Side-chain swaps in a minibinder against the TECPR1 PH domain

The target was the PH domain of human tectonin beta-propeller repeat-containing protein 1 (TECPR1).

Target sequence: KTGALQWWCDWKPHKWVDVRLALEQFTGHDGVRDSILFIYYVVHEEKKYIHIFLNEVVALVPVLNETKHSFALYTPERTRQRWPVRLAAATEQDMNDWLALLSLSCC

Starting minibinder sequence: MSREEFKRQLREVIRAAERFLRTPSQGNLLFVVQKIAQLHFAISDEDLRDLLLQAIRAMRRMVKGIDVEENRRELRSLIRRMRRFLQ

Backbone model:
Amino acid sequence: KTGALQWWCDWKPHKWVDVRLALEQFTGHDGVRDSILFIYYVVHEEKKYIHIFLNEVVALVPVLNETKHSFALYTPERTRQRWPVRLAAATEQDMNDWLALLSLSCC
Amino acid sequence: MSREEFKRQLREVIRAAERFLRTPSQGNLLFVVQKIAQLHFAISDEDLRDLLLQAIRAMRRMVKGIDVEENRRELRSLIRRMRRFLQ
């Protein structure tokens, strides 16, 4: 699954940044399922690439009381000392579709 | 992305994976994944996409010390297959 979303950048500047996501779900040669989320964005004309190994995600939560259709991904390193990865979809249906797929790939 | 730029970026992925084979480490793994991520949004070929994902998995398992020699052999095979996309 691929799509255009927004990511909350909480350093310079504090704002939602347009990003492209690609969720890859695959089966390893040992028969074990695996998943990687790739994130691409541009900040200050510099291309940035982030990856998240979904088996390292400790929590996937919708963000309540937001004006956006947003959700958060928590990893061990980010949960204890950093902001979670916060993402926003254009519609509630898009958010729910992403949450469903990510829930199957996490944990 | 032009076919020539695609091949150039794929060559960089292969060089990074070979560097990992010489010195398996978390840092070299992340370097390979960064190069793959840069190329990933331009890949239309399903077979190549799978090769790249399996390579990431093999390298992660090597760093964790899981079936290291089996995953080393797998990674060499995956790199050989990736090279076919340069021809």

All structures and binding outcomes described here were computed, and none was measured in an experiment.

The first mutant carried L29Y, in helix 2 of the binder. If tested, it should come out far ahead of the starting design. L29 had made no lasting contact with the target, whereas the tyrosine lay against target H51 and formed a hydrogen bond with it. A longer, aromatic side chain tipped with a hydroxyl probably reached a partner that leucine could not. Contacts also shifted along the helix: binder Q34 met target Y49 and binder H40 engaged target Y40, while binder A37 and F41 drew away from target F38. This mutant became the baseline, the design on which further swaps were made.

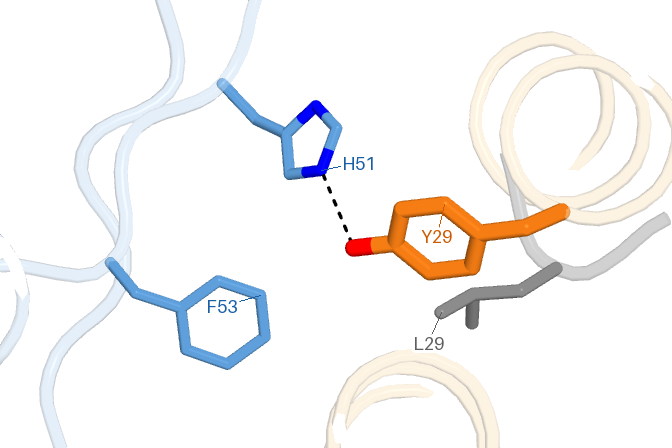
The L29Y swap beside target H51 and F53, with the old side chain in gray, the new one in orange and target residues in blue. Throughout, dashed lines are the polar contacts of just the one model drawn; the description keeps to bonds found in a majority of the models.

The next swap, F41Q, lay farther along helix 2. According to the prediction, it made the binder worse at holding the target. The phenylalanine had rested against target R20, A22 and Y40, but glutamine retained only target Y40. A smaller, polar side chain seemed a poor substitute for the ring's broad nonpolar surface, and F41 stayed.

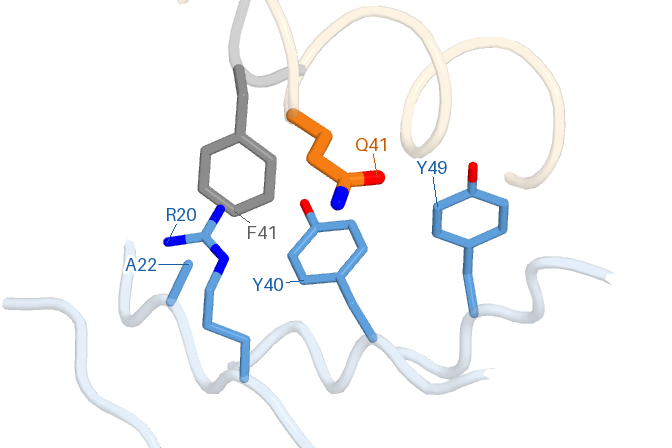
The F41Q swap with target R20, A22, Y40 and Y49.

Our model estimated that F41Y, at the same position, greatly diminished binding. Tyrosine remained against target Y40 and formed a hydrogen bond to target R20, but lost the close packing with R20 and A22. The added hydroxyl may have kept the ring from settling where phenylalanine sat, although the contacts did not explain why this cost more than glutamine had. The baseline was unchanged.

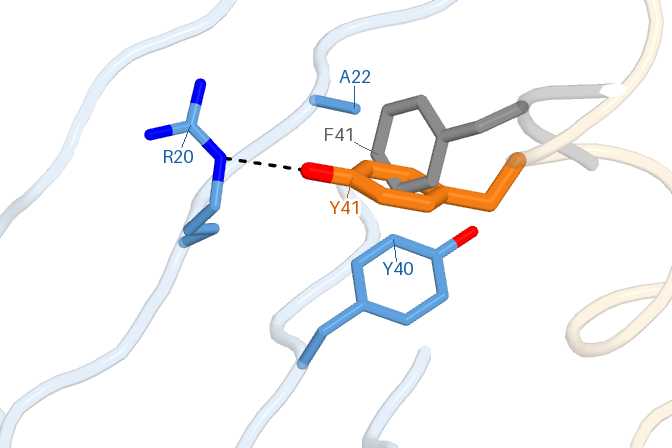
The F41Y swap with target R20, A22 and Y40.

In helix 3, K64R gave a mutant that should, if tested, come out level with the baseline. Lysine had formed a salt bridge with target E56, and arginine formed the same pairing. Either positive group apparently served this acidic residue equally well, so K64 was kept.

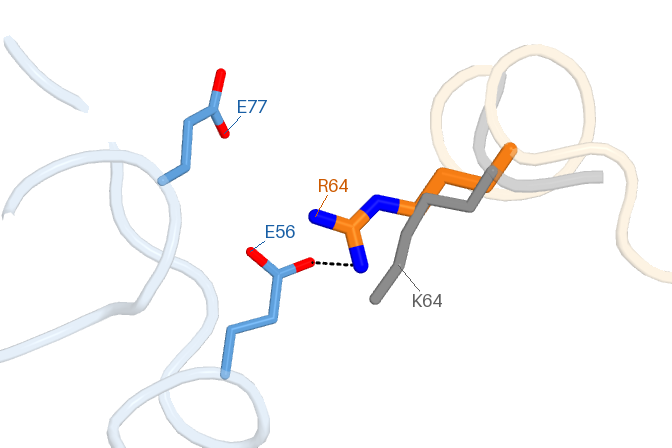
The K64R swap near target E56 and E77.

According to the prediction, Q54L, also in helix 3, weakened the binder's hold on the target. The glutamine had only grazed target F26, T27, G28 and H29, while leucine packed against F26. That firmer contact did not account for the outcome. One possible reason was that glutamine could hydrogen-bond to the backbone of target T27, as it had in the starting design, an option that a leucine side chain lacks. The swap was dropped.

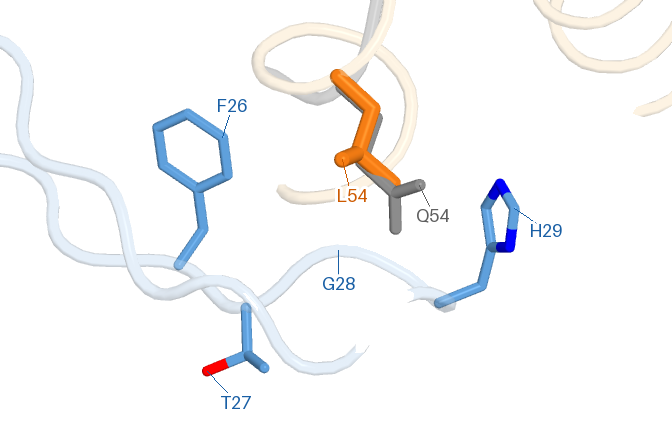
The Q54L swap alongside target F26, T27, G28 and H29.

Back in helix 2, our model estimated that L30K diminished binding. Leucine had brushed target H51, and lysine found no stable partner. So small a change in contacts left the cause uncertain, though a charge may have been unwelcome beside the patch where binder Y29 met target H51. The baseline retained L30.

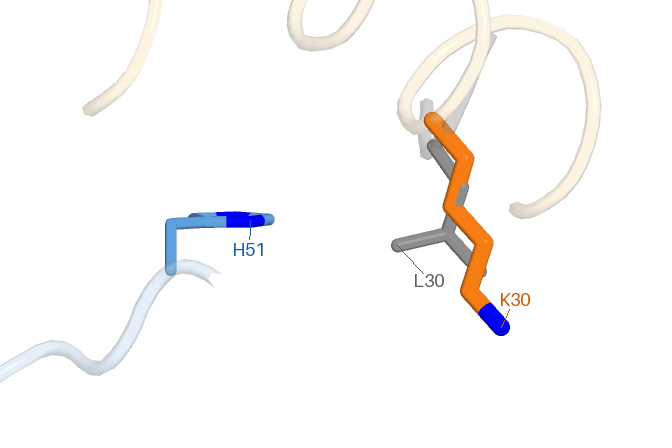
The L30K swap near target H51.

The following mutant carried L53W in helix 3. If tested, it should fall far behind the baseline. Leucine had nestled among target E24, F26 and F38, on the face of the target's strands. With tryptophan there, the binder could not be placed on the target with any confidence, so there were no reliable new contacts to compare. The likeliest inference was that the bulky indole did not fit a space suited to leucine, and L53 remained.

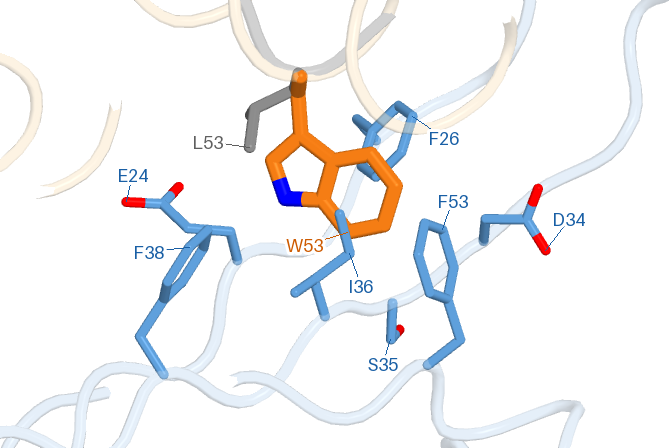
The L53W mutant laid onto the baseline's pose, with target residues including E24, F26, I36, F38 and F53.

According to the prediction, R57Y, one helical turn along, left the binder no better or worse at holding the target. Arginine had lain against target F26, G28 and D34 and formed salt bridges with D30 and D34. Tyrosine gave up the charge pairing but covered target F26, G28, H29 and D30, with a hydrogen bond to D30. Among other shifts, binder R61 took up a salt bridge with target D30, and binder L53 lost touch with target F26. Gains and losses plausibly cancelled, and the baseline kept R57.

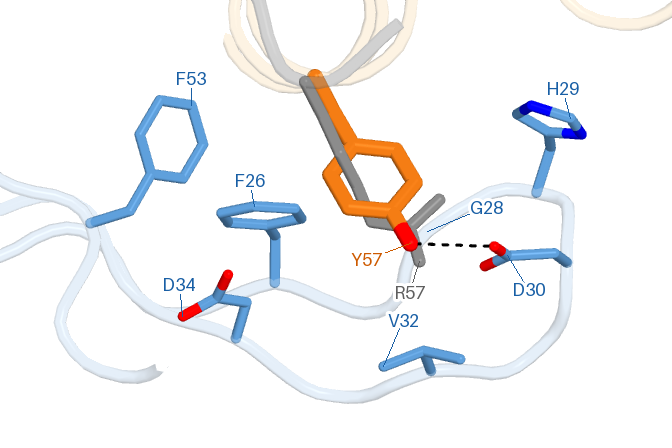
The R57Y swap among target residues including F26, G28, H29, D30 and D34.

Our model estimated that F41M, in helix 2, did not appreciably change binding. Like glutamine, methionine held on to target Y40 and lost target R20 and A22, so the contacts alone could not separate those mutants. Polarity offered a better guide: nonpolar phenylalanine and methionine fared alike, whereas the amide of glutamine and the hydroxyl of tyrosine each came with a predicted penalty. F41 was again retained.

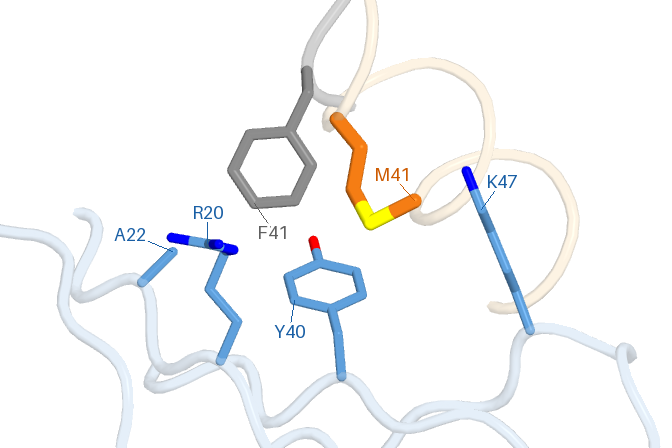
The F41M swap with target R20, A22, Y40 and K47.

The helix 3 swap R60A produced a mutant that should trail the baseline if tested. Arginine had leaned on target F53 while forming salt bridges with target E56 and E77. Alanine still touched F53 but could not pair with the acids, and the salt bridge between binder R49 and target E24 also disappeared. Lost charge pairing was the probable cause, and the swap was set aside.

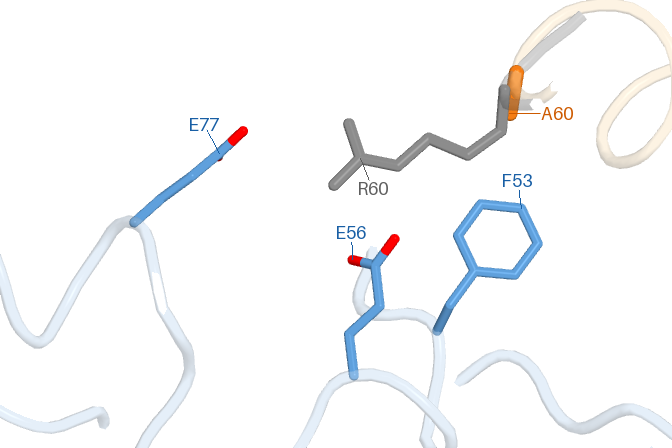
The R60A swap with target F53, E56 and E77.

According to the prediction, D50L, early in helix 3, made the binder far better at holding the target. Aspartate had only skimmed target F26 and T27, whereas leucine settled onto the F26 ring. Binder Q54 also regained its hydrogen bond to the backbone of target T27. A carboxylate is costly to strip of water and offers little to an aromatic face, so a nonpolar side chain was probably a much closer match. The mutant, carrying L29Y and D50L, became the baseline.

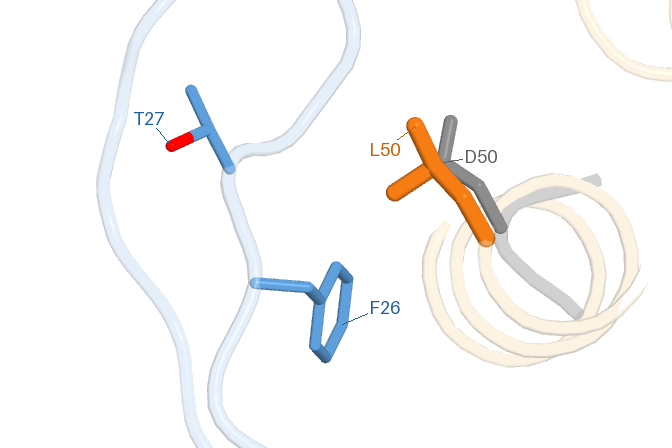
The D50L swap beside target F26 and T27.

On this new baseline, our model estimated that K64N left binding essentially unchanged. The lysine's salt bridge with target E56 gave way to a glancing contact from the shorter, neutral asparagine. This suggested that the bridge contributed little, perhaps because binder R60 already paired with the same glutamate. K64 stayed in place.

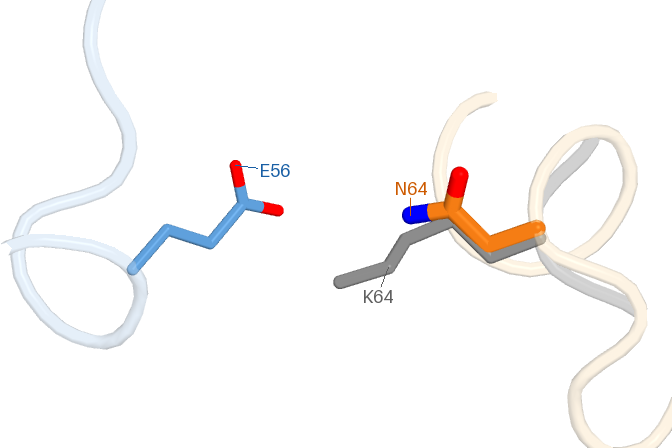
The K64N swap near target E56.

The next mutant carried R60L and, if tested, should come out behind the baseline. Leucine preserved the packing against target F53 but lost the salt bridges to target E56 and E77. Alanine had behaved similarly, and here no contacts changed elsewhere. Together, these mutants suggested that nonpolar contact, whether from a small side chain or a larger one, could not replace the arginine's charge. R60 was kept.

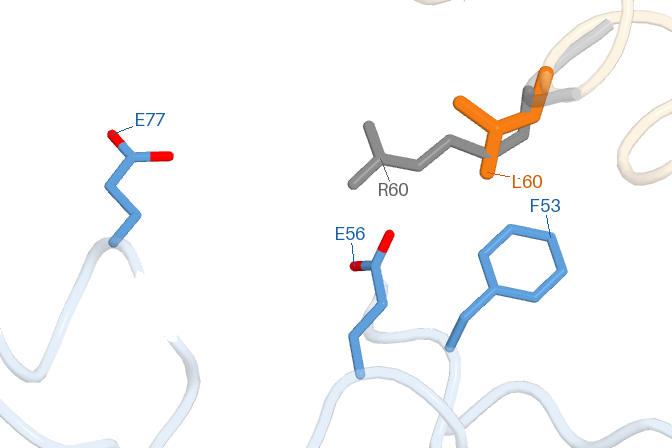
The R60L swap with target F53, E56 and E77.

According to the prediction, H40Y, in helix 2, improved the binder's hold on the target. Histidine had hydrogen-bonded to target E24 and Y40 and packed against those residues and F38. The new tyrosine confined its packing and hydrogen bonding to target E24, so its own contacts did not explain the gain.

The benefit may instead have come from a reseating of helix 2. Binder Q34 gained a hydrogen bond to the backbone of target Y49, and binder A37 and F41 returned to target F38. In exchange, binder F41 left target R20 and Y40, and binder L53 left target E24. H40Y joined L29Y and D50L in the baseline.

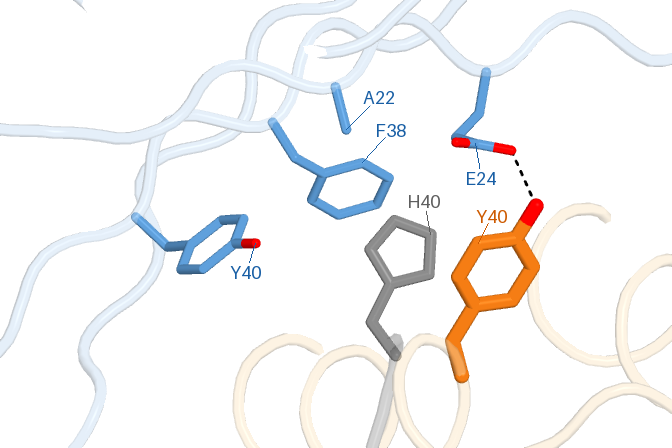
The binder's H40Y swap with target A22, E24, F38 and Y40.

Our model estimated that V33A, in the same helix, made no real difference to binding. Valine had sat against target H51, which alanine scarcely reached. Meanwhile, binder Q34 picked up contact with target K48, and binder Q38 formed a hydrogen bond to the backbone of target K47. These additions may have offset the lost packing, and the swap was not carried forward.

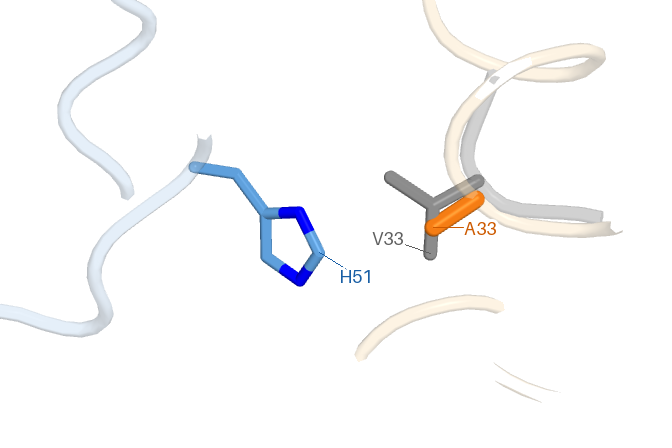
The V33A swap beside target H51.

In helix 4, E74F gave a mutant that should match the baseline if tested. Glutamate and phenylalanine each rested against H29, in a loop of the target. That such different side chains fared alike suggested a contact with little chemical preference. The baseline kept E74.

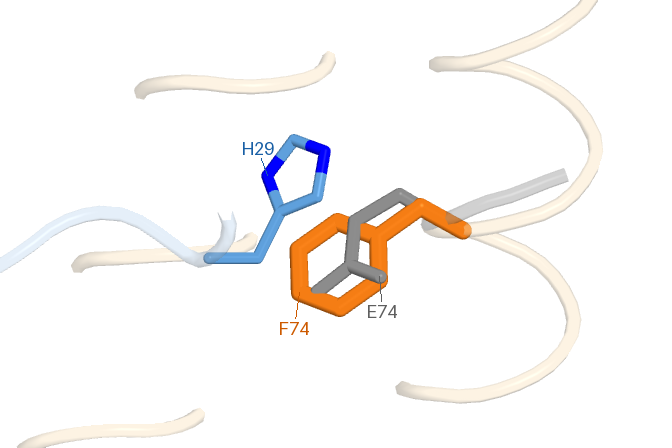
The E74F swap beside target H29.

The best design of the series combined L29Y, H40Y and D50L. It was predicted to bind far better than the starting design, and its interface was modelled with confidence.

Final minibinder sequence: MSREEFKRQLREVIRAAERFLRTPSQGNYLFVVQKIAQLYFAISDEDLRLLLLQAIRAMRRMVKGIDVEENRRELRSLIRRMRRFLQ

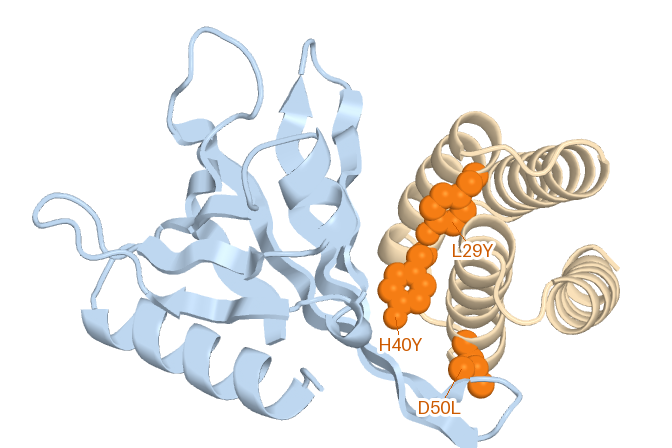
The whole final complex, with the target in pale blue, the binder in pale orange and the side chains that differ from the start as orange spheres.

Overall, the predictions favored a binder that covered the target's strands with nonpolar side chains from helices 2 and 3. Binder L50 and L53 lay over target F26, binder I56 met target I36, F38 and F53, and binder A37 and F41 met target F38 and Y49. Binder position 50 did much better with leucine than with aspartate, and position 41 preferred a nonpolar residue, either phenylalanine or methionine.

Around that core, the predictions favored tyrosines at binder positions 29 and 40, hydrogen-bonded to target H51 and E24 respectively. They also favored glutamine at binder position 54, within reach of the backbone of target T27, and arginine at binder position 60, paired with target E56 and E77. Binder positions 33, 57, 64 and 74 tolerated the swaps tried. The changes to avoid in the binder, by these predictions, were tryptophan's bulk at 53, a polar group at 41, lysine at 30, leucine at 54 and loss of the positive charge at 60.